# Designing a minibinder against the methyltransferase RsmD

The target is 16S rRNA (guanine(966)-N(2))-methyltransferase RsmD from an unclassified Candidatus Omnitrophota organism, possibly a single domain of it: MLTITGGQLKGRKINAPKEIRPTQNIVREAVFDIIGHDLTGLKFLDLCAGSGAMGIEALSRGAASVIFVEKEPVCVKMIHQNISPLAEQVNGIYAVFKDDIHVAIKQFSRENARFDIVFLDPPYGREMAKKALKTLEAYDILQPNCMVLIEHPKAEILPDTEGRFLRFRQKKYGKSCLSIYKIES

The starting binder has 65 residues: MDDEELGIIAIDEDGNRVELKTKKELEKFLKNPVMTYDTENMKNYIELADLLEELKEKKKKKKKK

Structure prediction before any mutation:
Amino acid sequence: MLTITGGQLKGRKINAPKEIRPTQNIVREAVFDIIGHDLTGLKFLDLCAGSGAMGIEALSRGAASVIFVEKEPVCVKMIHQNISPLAEQVNGIYAVFKDDIHVAIKQFSRENARFDIVFLDPPYGREMAKKALKTLEAYDILQPNCMVLIEHPKAEILPDTEGRFLRFRQKKYGKSCLSIYKIES
Amino acid sequence: MDDEELGIIAIDEDGNRVELKTKKELEKFLKNPVMTYDTENMKNYIELADLLEELKEKKKKKKKK
């Protein structure tokens, strides 16, 4: 069972489809220990959003906006079901985009959208995390102080650097890792 | 004149036109959207979100005068 771990929605429950890998509450808490517990004024991008638990957590912690990107219809439906009853209890705005993340990132760049925090939890295999990092580096959608957080399998080795990205932290949770990148000036 | 009339036409989930006349209506539209966006209409969301941010900044400056 997924629950919101902090902020205005603390303790609220999040449903997940059986088809997706559940995001553990402890991993979600660790993300916000790293990026901060008060996201007032920040723009949050939840790539491969799944149930939406990460983006909903960001809204709970005061994010000014959250964009959920998810291509699977069952997950898109679940994100709406999870956030719609809670939306009036937070101050931020949100949108659900049904797209492949590479397509969405390119479109955000075309429209001059910029984000302060990007979380990415792609399907395991086929070097999906590494490919997504390359796309994020190639397209200009990041604020200067943006943090990019990637949940990926331990078996998928992500680089210390990718273009302007510098990995400054990595945490391990069972068979998965959380790698955190910043933009090097 | 805080509620400056907006001439904003948004498209809802069913493809219907919705006129957003005020900052409050725009904010309400964006706080709990029922629609799902895609590459064909993502620009509309981004433009509306940017407009809301601009309107919030204009109101802050207007109060200082």
């Amino acid at each position: 069972m997924l629950t919101i771990t902090g902020g205005q929605l603390k303790g609220r429950k999040i449903n997940a489809p059986k088809e997706i890998r559940p995001t553990q509450n402890i991993v979600r808490e660790a993300v916000f220990d790293i990026i901060g517990h008060d996201l007032t004024g920040l723009k949050f991008l939840d790539l491969c959003a799944g149930s939406g638990a990460m983006g909903i957590e960001a809204l709970s912690r005061g994010a000014a906006s959250v964009i959920f990107v998810e291509k699977e219809p069952v997950c898109v439906k679940m994100i709406h079901q999870n956030i719609s009853p809670l939306a009036e209890q937070v101050n931020g705005i949100y949108a659900v985009f049904k797209d492949d993340i590479h397509v969405a990132i390119k479109q955000f760049s075309r429209e001059n959208a910029r984000f302060d925090i990007v979380f990415l939890d792609p399907p395991y295999g086929r070097e999906m995390a590494k490919k997504a990092l390359k796309t994020l580096e190639a397209y200009d959608i990041l604020q200067p102080n943006c943090m990019v957080l990637i949940e990926h399998p331990k078996a998928e080795i992500l680089p210390d650097t990718e273009g302007r990205f510098l990995r400054f932290r990595q945490k391990k949770y069972g068979k998965s890792c959380l790698s955190i990148y910043k933009i090097e000036s | 004149m805080d509620d400056e009339e907006l001439g904003i036409i948004a498209i809802d989930e069913d493809g219907n036109r919705v006129e957003l006349k005020t900052k409050k209506e725009l904010e309400k539209f964006l706080k709990n959207p029922v629609m799902t966006y895609d590459t064909e209409n993502m620009k509309n969301y981004i433009e509306l979100a940017d407009l809301l941010e601009e309107l919030k900044e204009k109101k802050k400056k207007k109060k200082k005068k």

The site centres on a target strand running from Ile93 to Lys98. Binder Leu30, in helix 1, and Tyr37, in the following loop, form backbone hydrogen bonds with it. From binder helix 2, Met42, Tyr45 and Ile46 cover a hydrophobic patch that includes target Ile67, Ala95, Phe97 and Phe108.

All structures and outcomes here are computed predictions, and none has been checked by experiment. Each candidate is built on the incumbent, the best design so far, and compared with it.

## 1. Y45F

The Y45F variant is predicted to bind far more weakly than the incumbent. Binder Tyr45 lies against target Ile67, Tyr94, Ala95 and Phe97. Phenylalanine keeps the ring, yet the binder has no reliable placement. The missing hydroxyl has no evident hydrogen-bond partner on the target, so the contacts leave this unexplained.

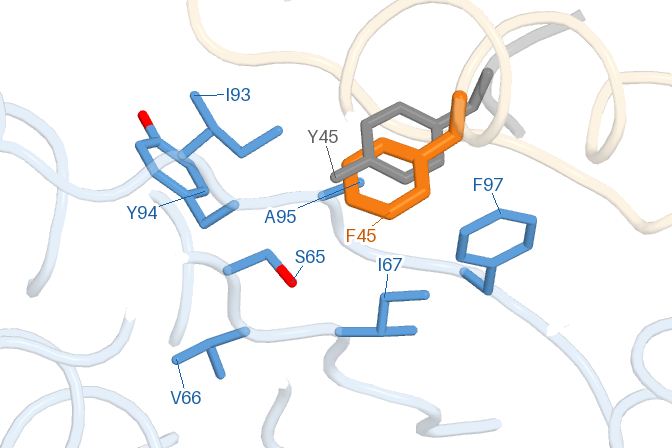
Y45F, with the old side chain gray and the new one orange, beside target Ile67, Tyr94, Ala95 and Phe97 in blue. Throughout, dashed lines are the polar contacts of just the one model drawn; some don't hold up in repeat predictions, and the text doesn't count them.

## 2. K43L

With K43L in place, the binder is expected to underperform the incumbent. Binder Lys43, in helix 2, rests against target Glu111, whereas the leucine variant finds no dependable fit. A positive side chain probably suits this acidic neighbour better than a hydrophobic one.

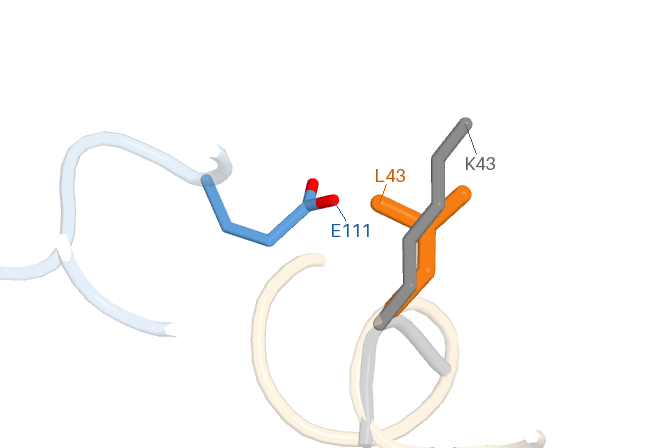
K43L beside target Glu111.

## 3. T39S

Once T39S is made, the modelled binder holds the target more tightly, and it becomes the incumbent. Binder Thr39 only grazes target Asp99, Val103 and Gln107, while Ser39 makes a backbone hydrogen bond to Asp99 and sits against Gln107. Dropping the methyl group may let the loop settle closer. Elsewhere, binder Met42 reaches target Glu111, and binder Tyr45 leaves target Tyr94.

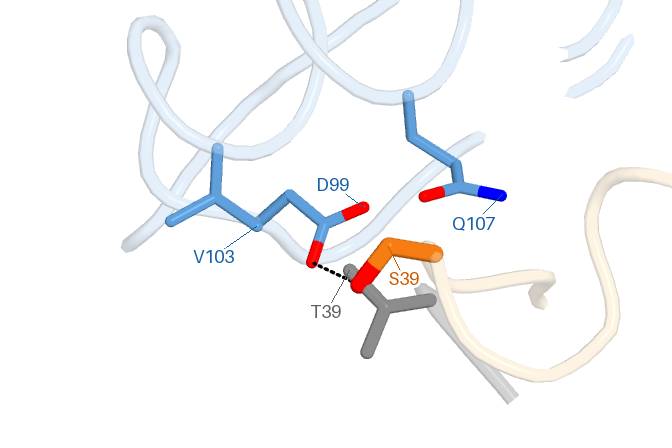
T39S with target Asp99, Val103 and Gln107.

## 4. Y45F

On the Ser39 background, the Y45F variant is expected to show much weaker binding than the incumbent. Binder Tyr45 covers target Ile67, Ala95 and Phe97, and with phenylalanine there is again no convincing complex. Serine in the loop evidently does not make the hydroxyl dispensable.

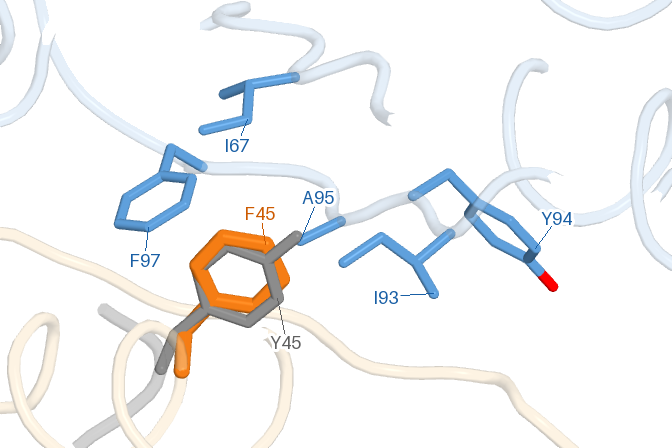
Y45F among target Ile67, Ile93, Tyr94, Ala95 and Phe97.

## 5. E27D, P33D and Y37L

With E27D, P33D and Y37L in place, the binder is predicted to fall short of the incumbent. Binder Leu37 keeps the backbone bonds to target Val96 and Lys98 and still touches Phe97, but loses Ala95. Neither aspartate holds a contact, whereas binder Pro33 rested on target Tyr94 and binder Glu27 brushed target Asn91 and Ile93.

The binder also shifts. Its Val34 gains target His80, Ile83 and Tyr94, while its Leu30 releases the strand and its Lys31 loses a hydrogen bond to target Val90. The looser hold of helix 1 may be the cost, but no single change can be blamed.

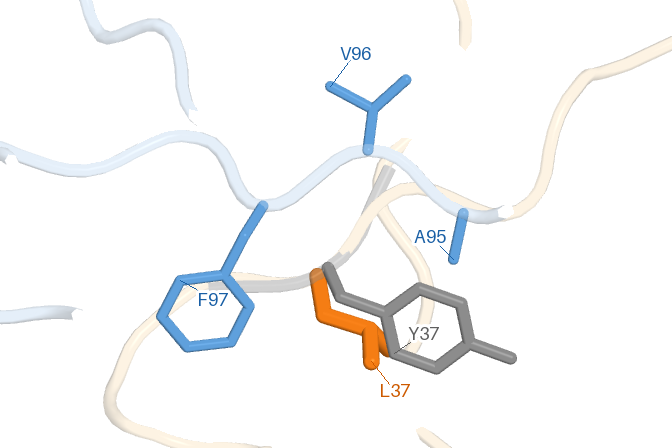
Y37L with target Ala95, Val96 and Phe97.

## 6. L30V, V34I and K43L

Once L30V, V34I and K43L are introduced, computed binding is far looser. In the incumbent, binder Leu30 meets target Ile93, binder Val34 skims target His80, and binder Lys43 lies against target Glu111. The variant cannot be placed reliably. K43L is unfavourable alone and may contribute here.

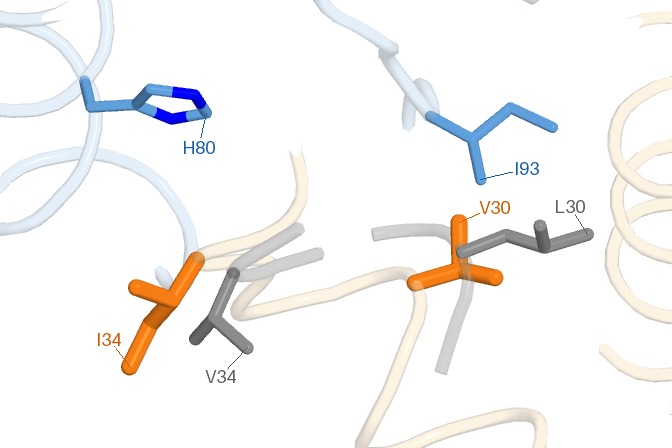
L30V and V34I with target His80 and Ile93.

## 7. M35Y

The M35Y variant is predicted to bind more weakly than the incumbent. Either side chain at this loop position only brushes target His80 and Val96, so the ring adds no packing. Binder Met42 loses its contact with target Glu111, which may reflect a small knock-on rearrangement.

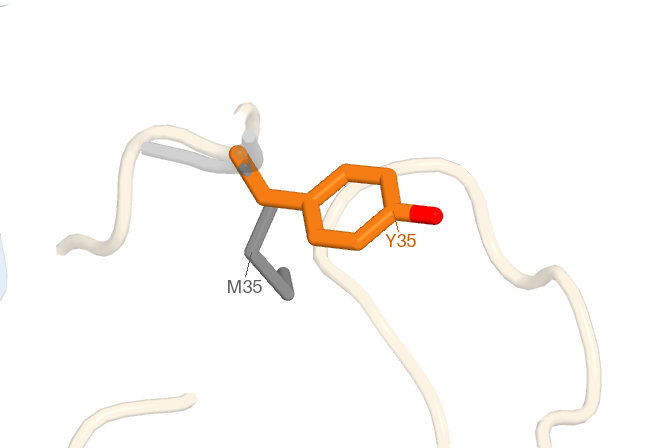
M35Y, with no target residue close enough to be drawn.

## 8. Y45M

With Y45M in place, the modelled binder badly underperforms the incumbent. The packing of binder Tyr45 against target Ile67, Ala95 and Phe97 gives way to an uncertain placement. Flexible methionine may be a poor substitute for a flat ring, although the Y45F results show that a ring alone is not enough in this background.

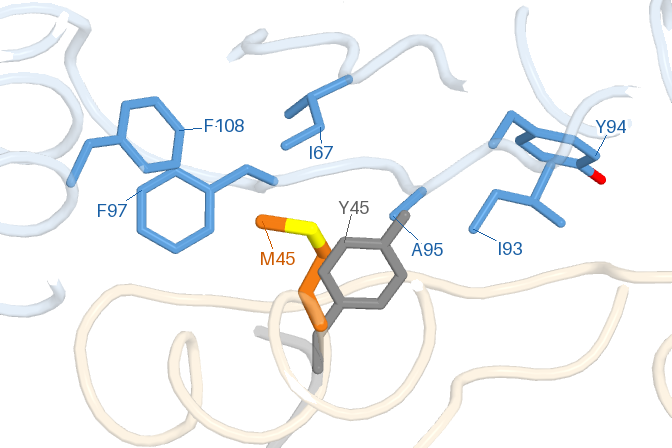
Y45M with target Ile67, Ala95, Phe97 and Phe108.

## 9. L30V

Once L30V is made, the binder is expected to hold the target about as before, and the incumbent stays. Binder Val30 still touches target Ile93 but lacks the backbone bond to Tyr94. Binder Lys31 gains contact with target Ile93, while binder Asn32 loses target Ser84 and Ala87. A shorter aliphatic side chain seems adequate here.

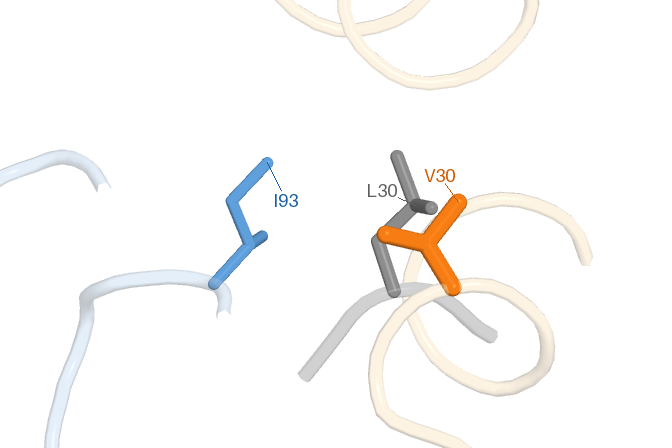
L30V beside target Ile93.

## 10. Y45R

The Y45R variant is predicted to show far weaker binding than the incumbent. No credible complex forms when arginine replaces the ring lying on target Ile67, Ala95 and Phe97. Burying a charge on this nonpolar patch is probably costly, though uncharged replacements also fare badly in this background.

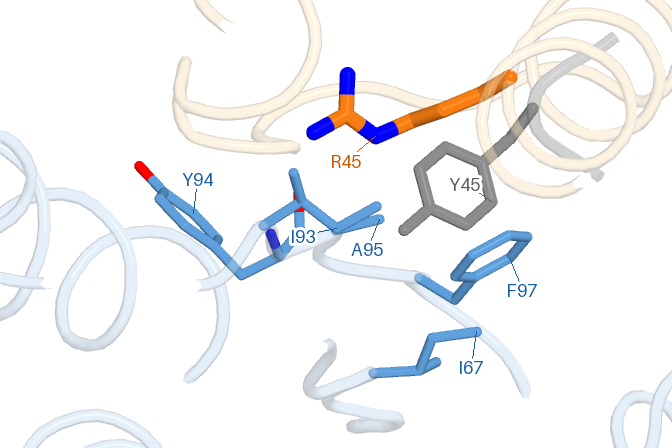
Y45R laid onto the earlier design's pose, with target Ile67, Ala95 and Phe97.

## 11. G7P

With G7P in place, the binder is predicted to outperform the incumbent, and the change is carried forward. Neither glycine nor proline at this loop position holds a target contact, and binder Leu30 loses its backbone bond to target Tyr94. The contacts do not explain the gain. Proline restricts backbone motion and may steady the binder's own fold.

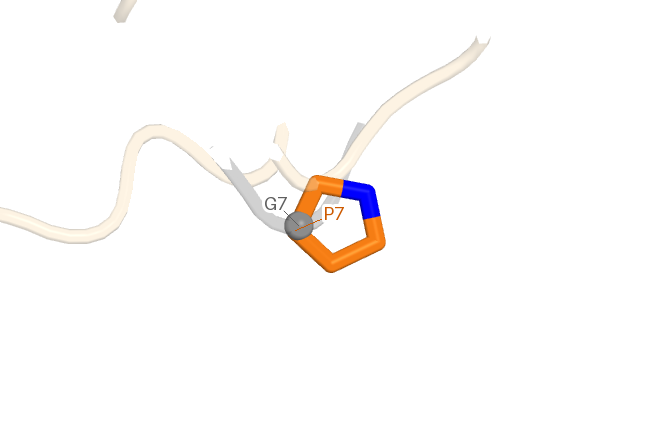
G7P, with no target residue near enough to show.

## 12. E47A

Once E47A is introduced, the modelled binder holds the target far more loosely. Binder Glu47 has no lasting target contact, yet the alanine variant lacks a well-defined docking position. The cause is not visible at the interface and might lie in the charge balance of helix 2.

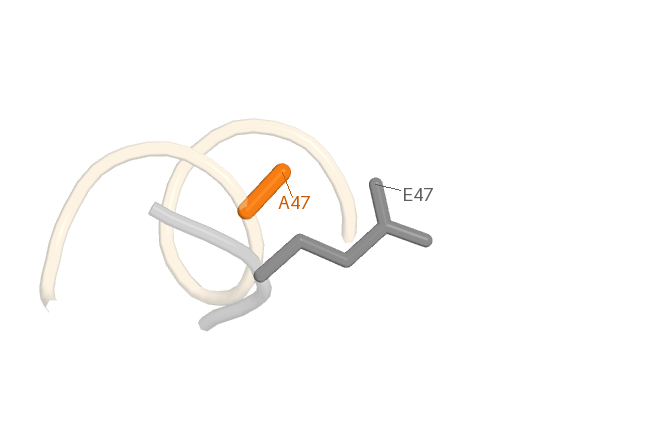
E47A, with no target residue within drawing range.

## 13. N32L, D38Y and M42D

The variant carrying N32L, D38Y and M42D is expected to bind much more weakly than the incumbent. Beforehand, binder Asn32 touches target Ala87 and hydrogen-bonds to Tyr94, and binder Asp38 skims target Phe97, Lys98 and Asp99. Binder Met42 nestles among target Phe97, Gln107, Phe108 and Glu111.

Afterwards there is no reliable fit. Aspartate at 42 would put a negative charge beside two rings and a glutamate, and leucine at 32 has no side-chain hydrogen-bonding group. Both are plausible causes, but the three changes are not tested separately.

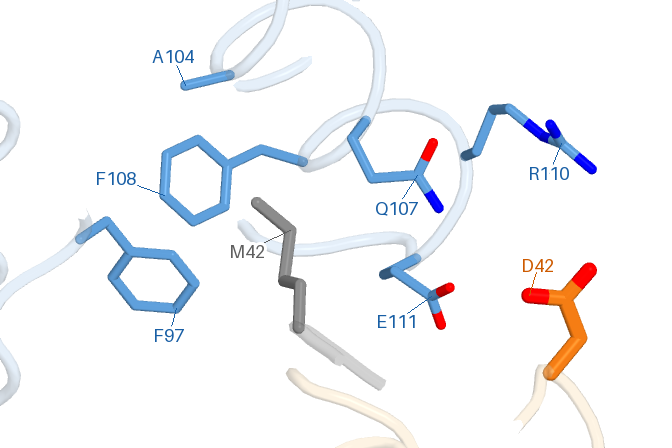
M42D laid onto the earlier design's pose, with target Phe97, Gln107, Phe108 and Glu111.

## 14. S39R

With S39R in place, the binder is predicted to fall far behind the incumbent. Binder Ser39 bonds through its backbone to target Asp99 and rests on Gln107, whereas the arginine variant has no settled placement. Its charge should suit Asp99, so its bulk may be the difficulty in this background.

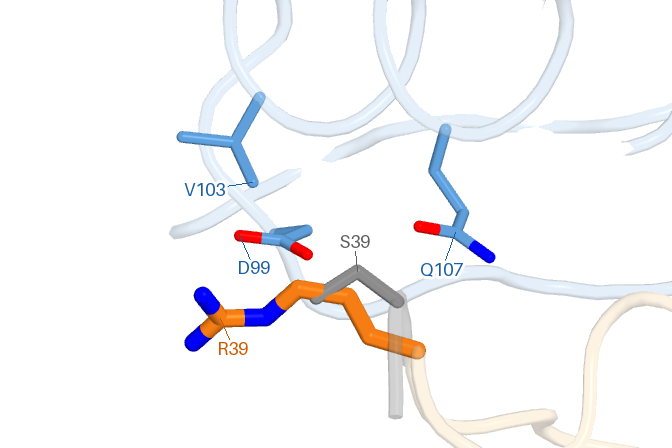
S39R with target Asp99, Val103 and Gln107.

## 15. L30V, Y37E and A49I

Once L30V, Y37E and A49I are made, computed binding is much looser, with no trustworthy complex. In the incumbent, binder Tyr37 covers target Ala95 and Phe97, while binder Leu30 and, faintly, Ala49 touch target Ile93. Glutamate would put a charge on a nonpolar surface, and isoleucine could crowd helix 2. L30V alone is about neutral in an earlier background, which points tentatively to the other two.

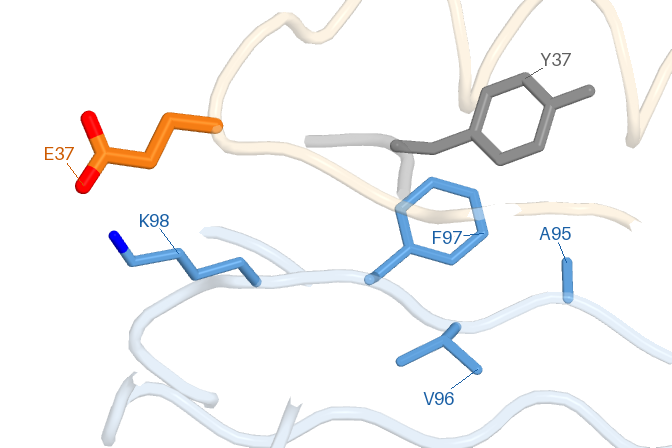
Y37E laid onto the earlier design's pose, with target Ala95, Val96, Phe97 and Lys98.

## 16. D2E, S39R and Y45F

The variant combining D2E, S39R and Y45F is predicted to bind more strongly than the incumbent, and replaces it. Binder Arg39 trades serine's backbone bond for a salt bridge to target Asp99 and lies against Val103. Binder Phe45 keeps target Ile67 and Ala95, gains Ile93 and Tyr94, and leaves Phe97. Binder position 2 has no steady contact before or after.

In helix 1, binder Leu30 regains its backbone bond to target Tyr94, and binder Lys31 gains contacts with target Asn91 and Gly92. In exchange, binder Tyr37 loses target Phe97, and binder Met42 loses target Gln107 and Glu111.

S39R and Y45F are each strongly unfavourable alone, so they may jointly permit a seating that neither supports separately. The credit is uncertain, because D2E is never tried alone and the solo Y45F candidates lack Pro7.

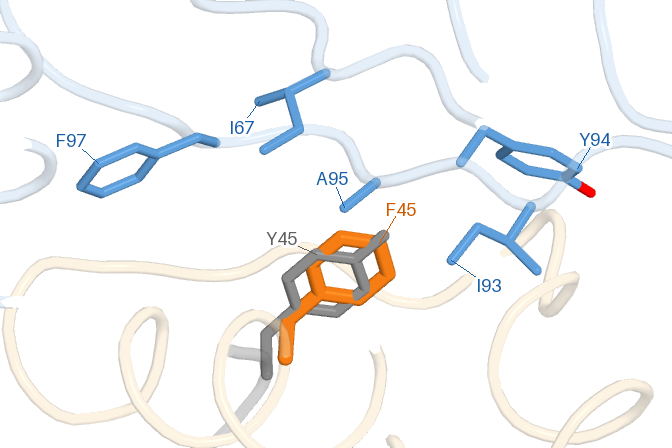
Y45F with target Ile67, Ile93, Tyr94, Ala95 and Phe97.

## 17. V34M, Y37R and I46N

With V34M, Y37R and I46N in place, the binder is expected to underperform the incumbent by a wide margin. Binder Val34 only grazes target His80, but binder Tyr37 pairs with the target strand, and binder Ile46 sits against target Phe108, Glu111 and Ala113. The variant has no dependable placement. Making two packing residues much more polar is a likely reason, though their shares are unknown.

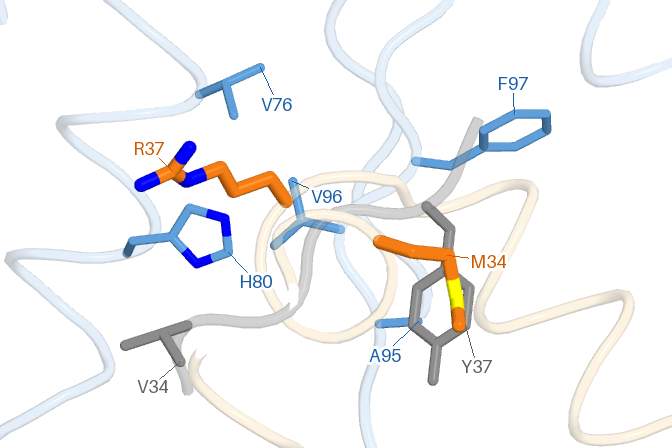
Y37R and V34M laid onto the earlier design's pose, with target His80, Ala95, Val96 and Phe97.

## 18. I8V

Once I8V is made, the binder is predicted to hold the target much as before, and the change is not kept. Neither residue at this position in binder strand 1 makes a lasting target contact. Binder Tyr37 regains target Phe97, without apparent benefit.

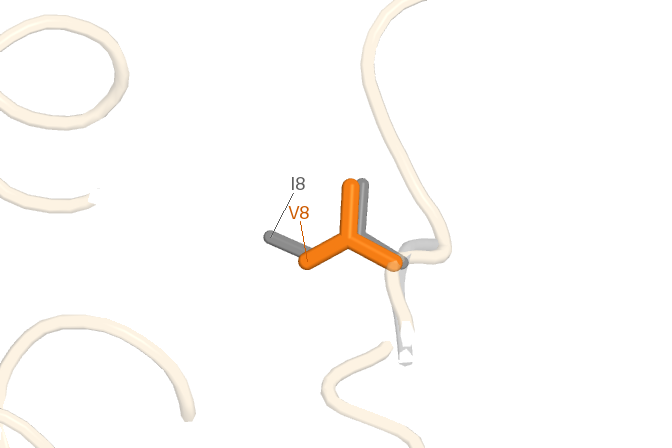
I8V, with no target residue close enough to appear.

## The resulting design

The best design overall is candidate 16: MEDEELPIIAIDEDGNRVELKTKKELEKFLKNPVMTYDRENMKNFIELADLLEELKEKKKKKKKK

It differs from the start by D2E, G7P, T39R (by way of serine) and Y45F. Its predicted binding is far better than that of the starting design, and its interface is modelled with confidence.

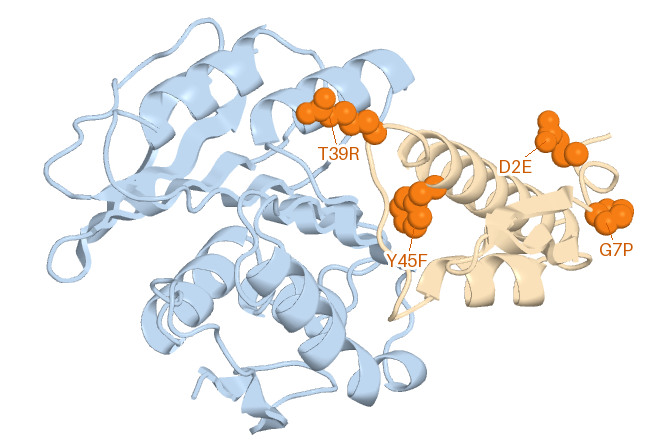
The final complex, with the target pale blue, the binder pale orange and the side chains that differ from the start as orange spheres.

## What this target wants from a binder

The predictions favour backbone pairing with the target strand, from binder Leu30 to target Tyr94 and from binder Tyr37 to target Val96 and Lys98. Binder position 30 accepts leucine or valine. Tyrosine is the safest choice at 37, although its replacements are tested only alongside other changes.

Next to the strand, the favoured design covers the hydrophobic patch with binder Met42, Ile46 and an aromatic ring at 45. Tyrosine beats every single replacement there, and phenylalanine succeeds only in the design that also has Glu2, Pro7 and Arg39. Position 39 engages target Asp99, through the backbone with serine or, in that same combination, through a salt bridge with arginine. Polar residues complete the edge: binder Lys31 bonds to the backbone of target Val90 and Asn91, binder Thr36 meets target His80, binder Lys43 meets target Glu111, and binder Glu53 pairs with target Lys43.

The predictions argue against charged or small polar side chains at binder positions 37, 42, 45 and 46, mostly on the evidence of combined changes. They also disfavour leucine at 43 and tyrosine at 35. Binder Pro7 and Glu47 are worth keeping, even though target contacts do not explain their value.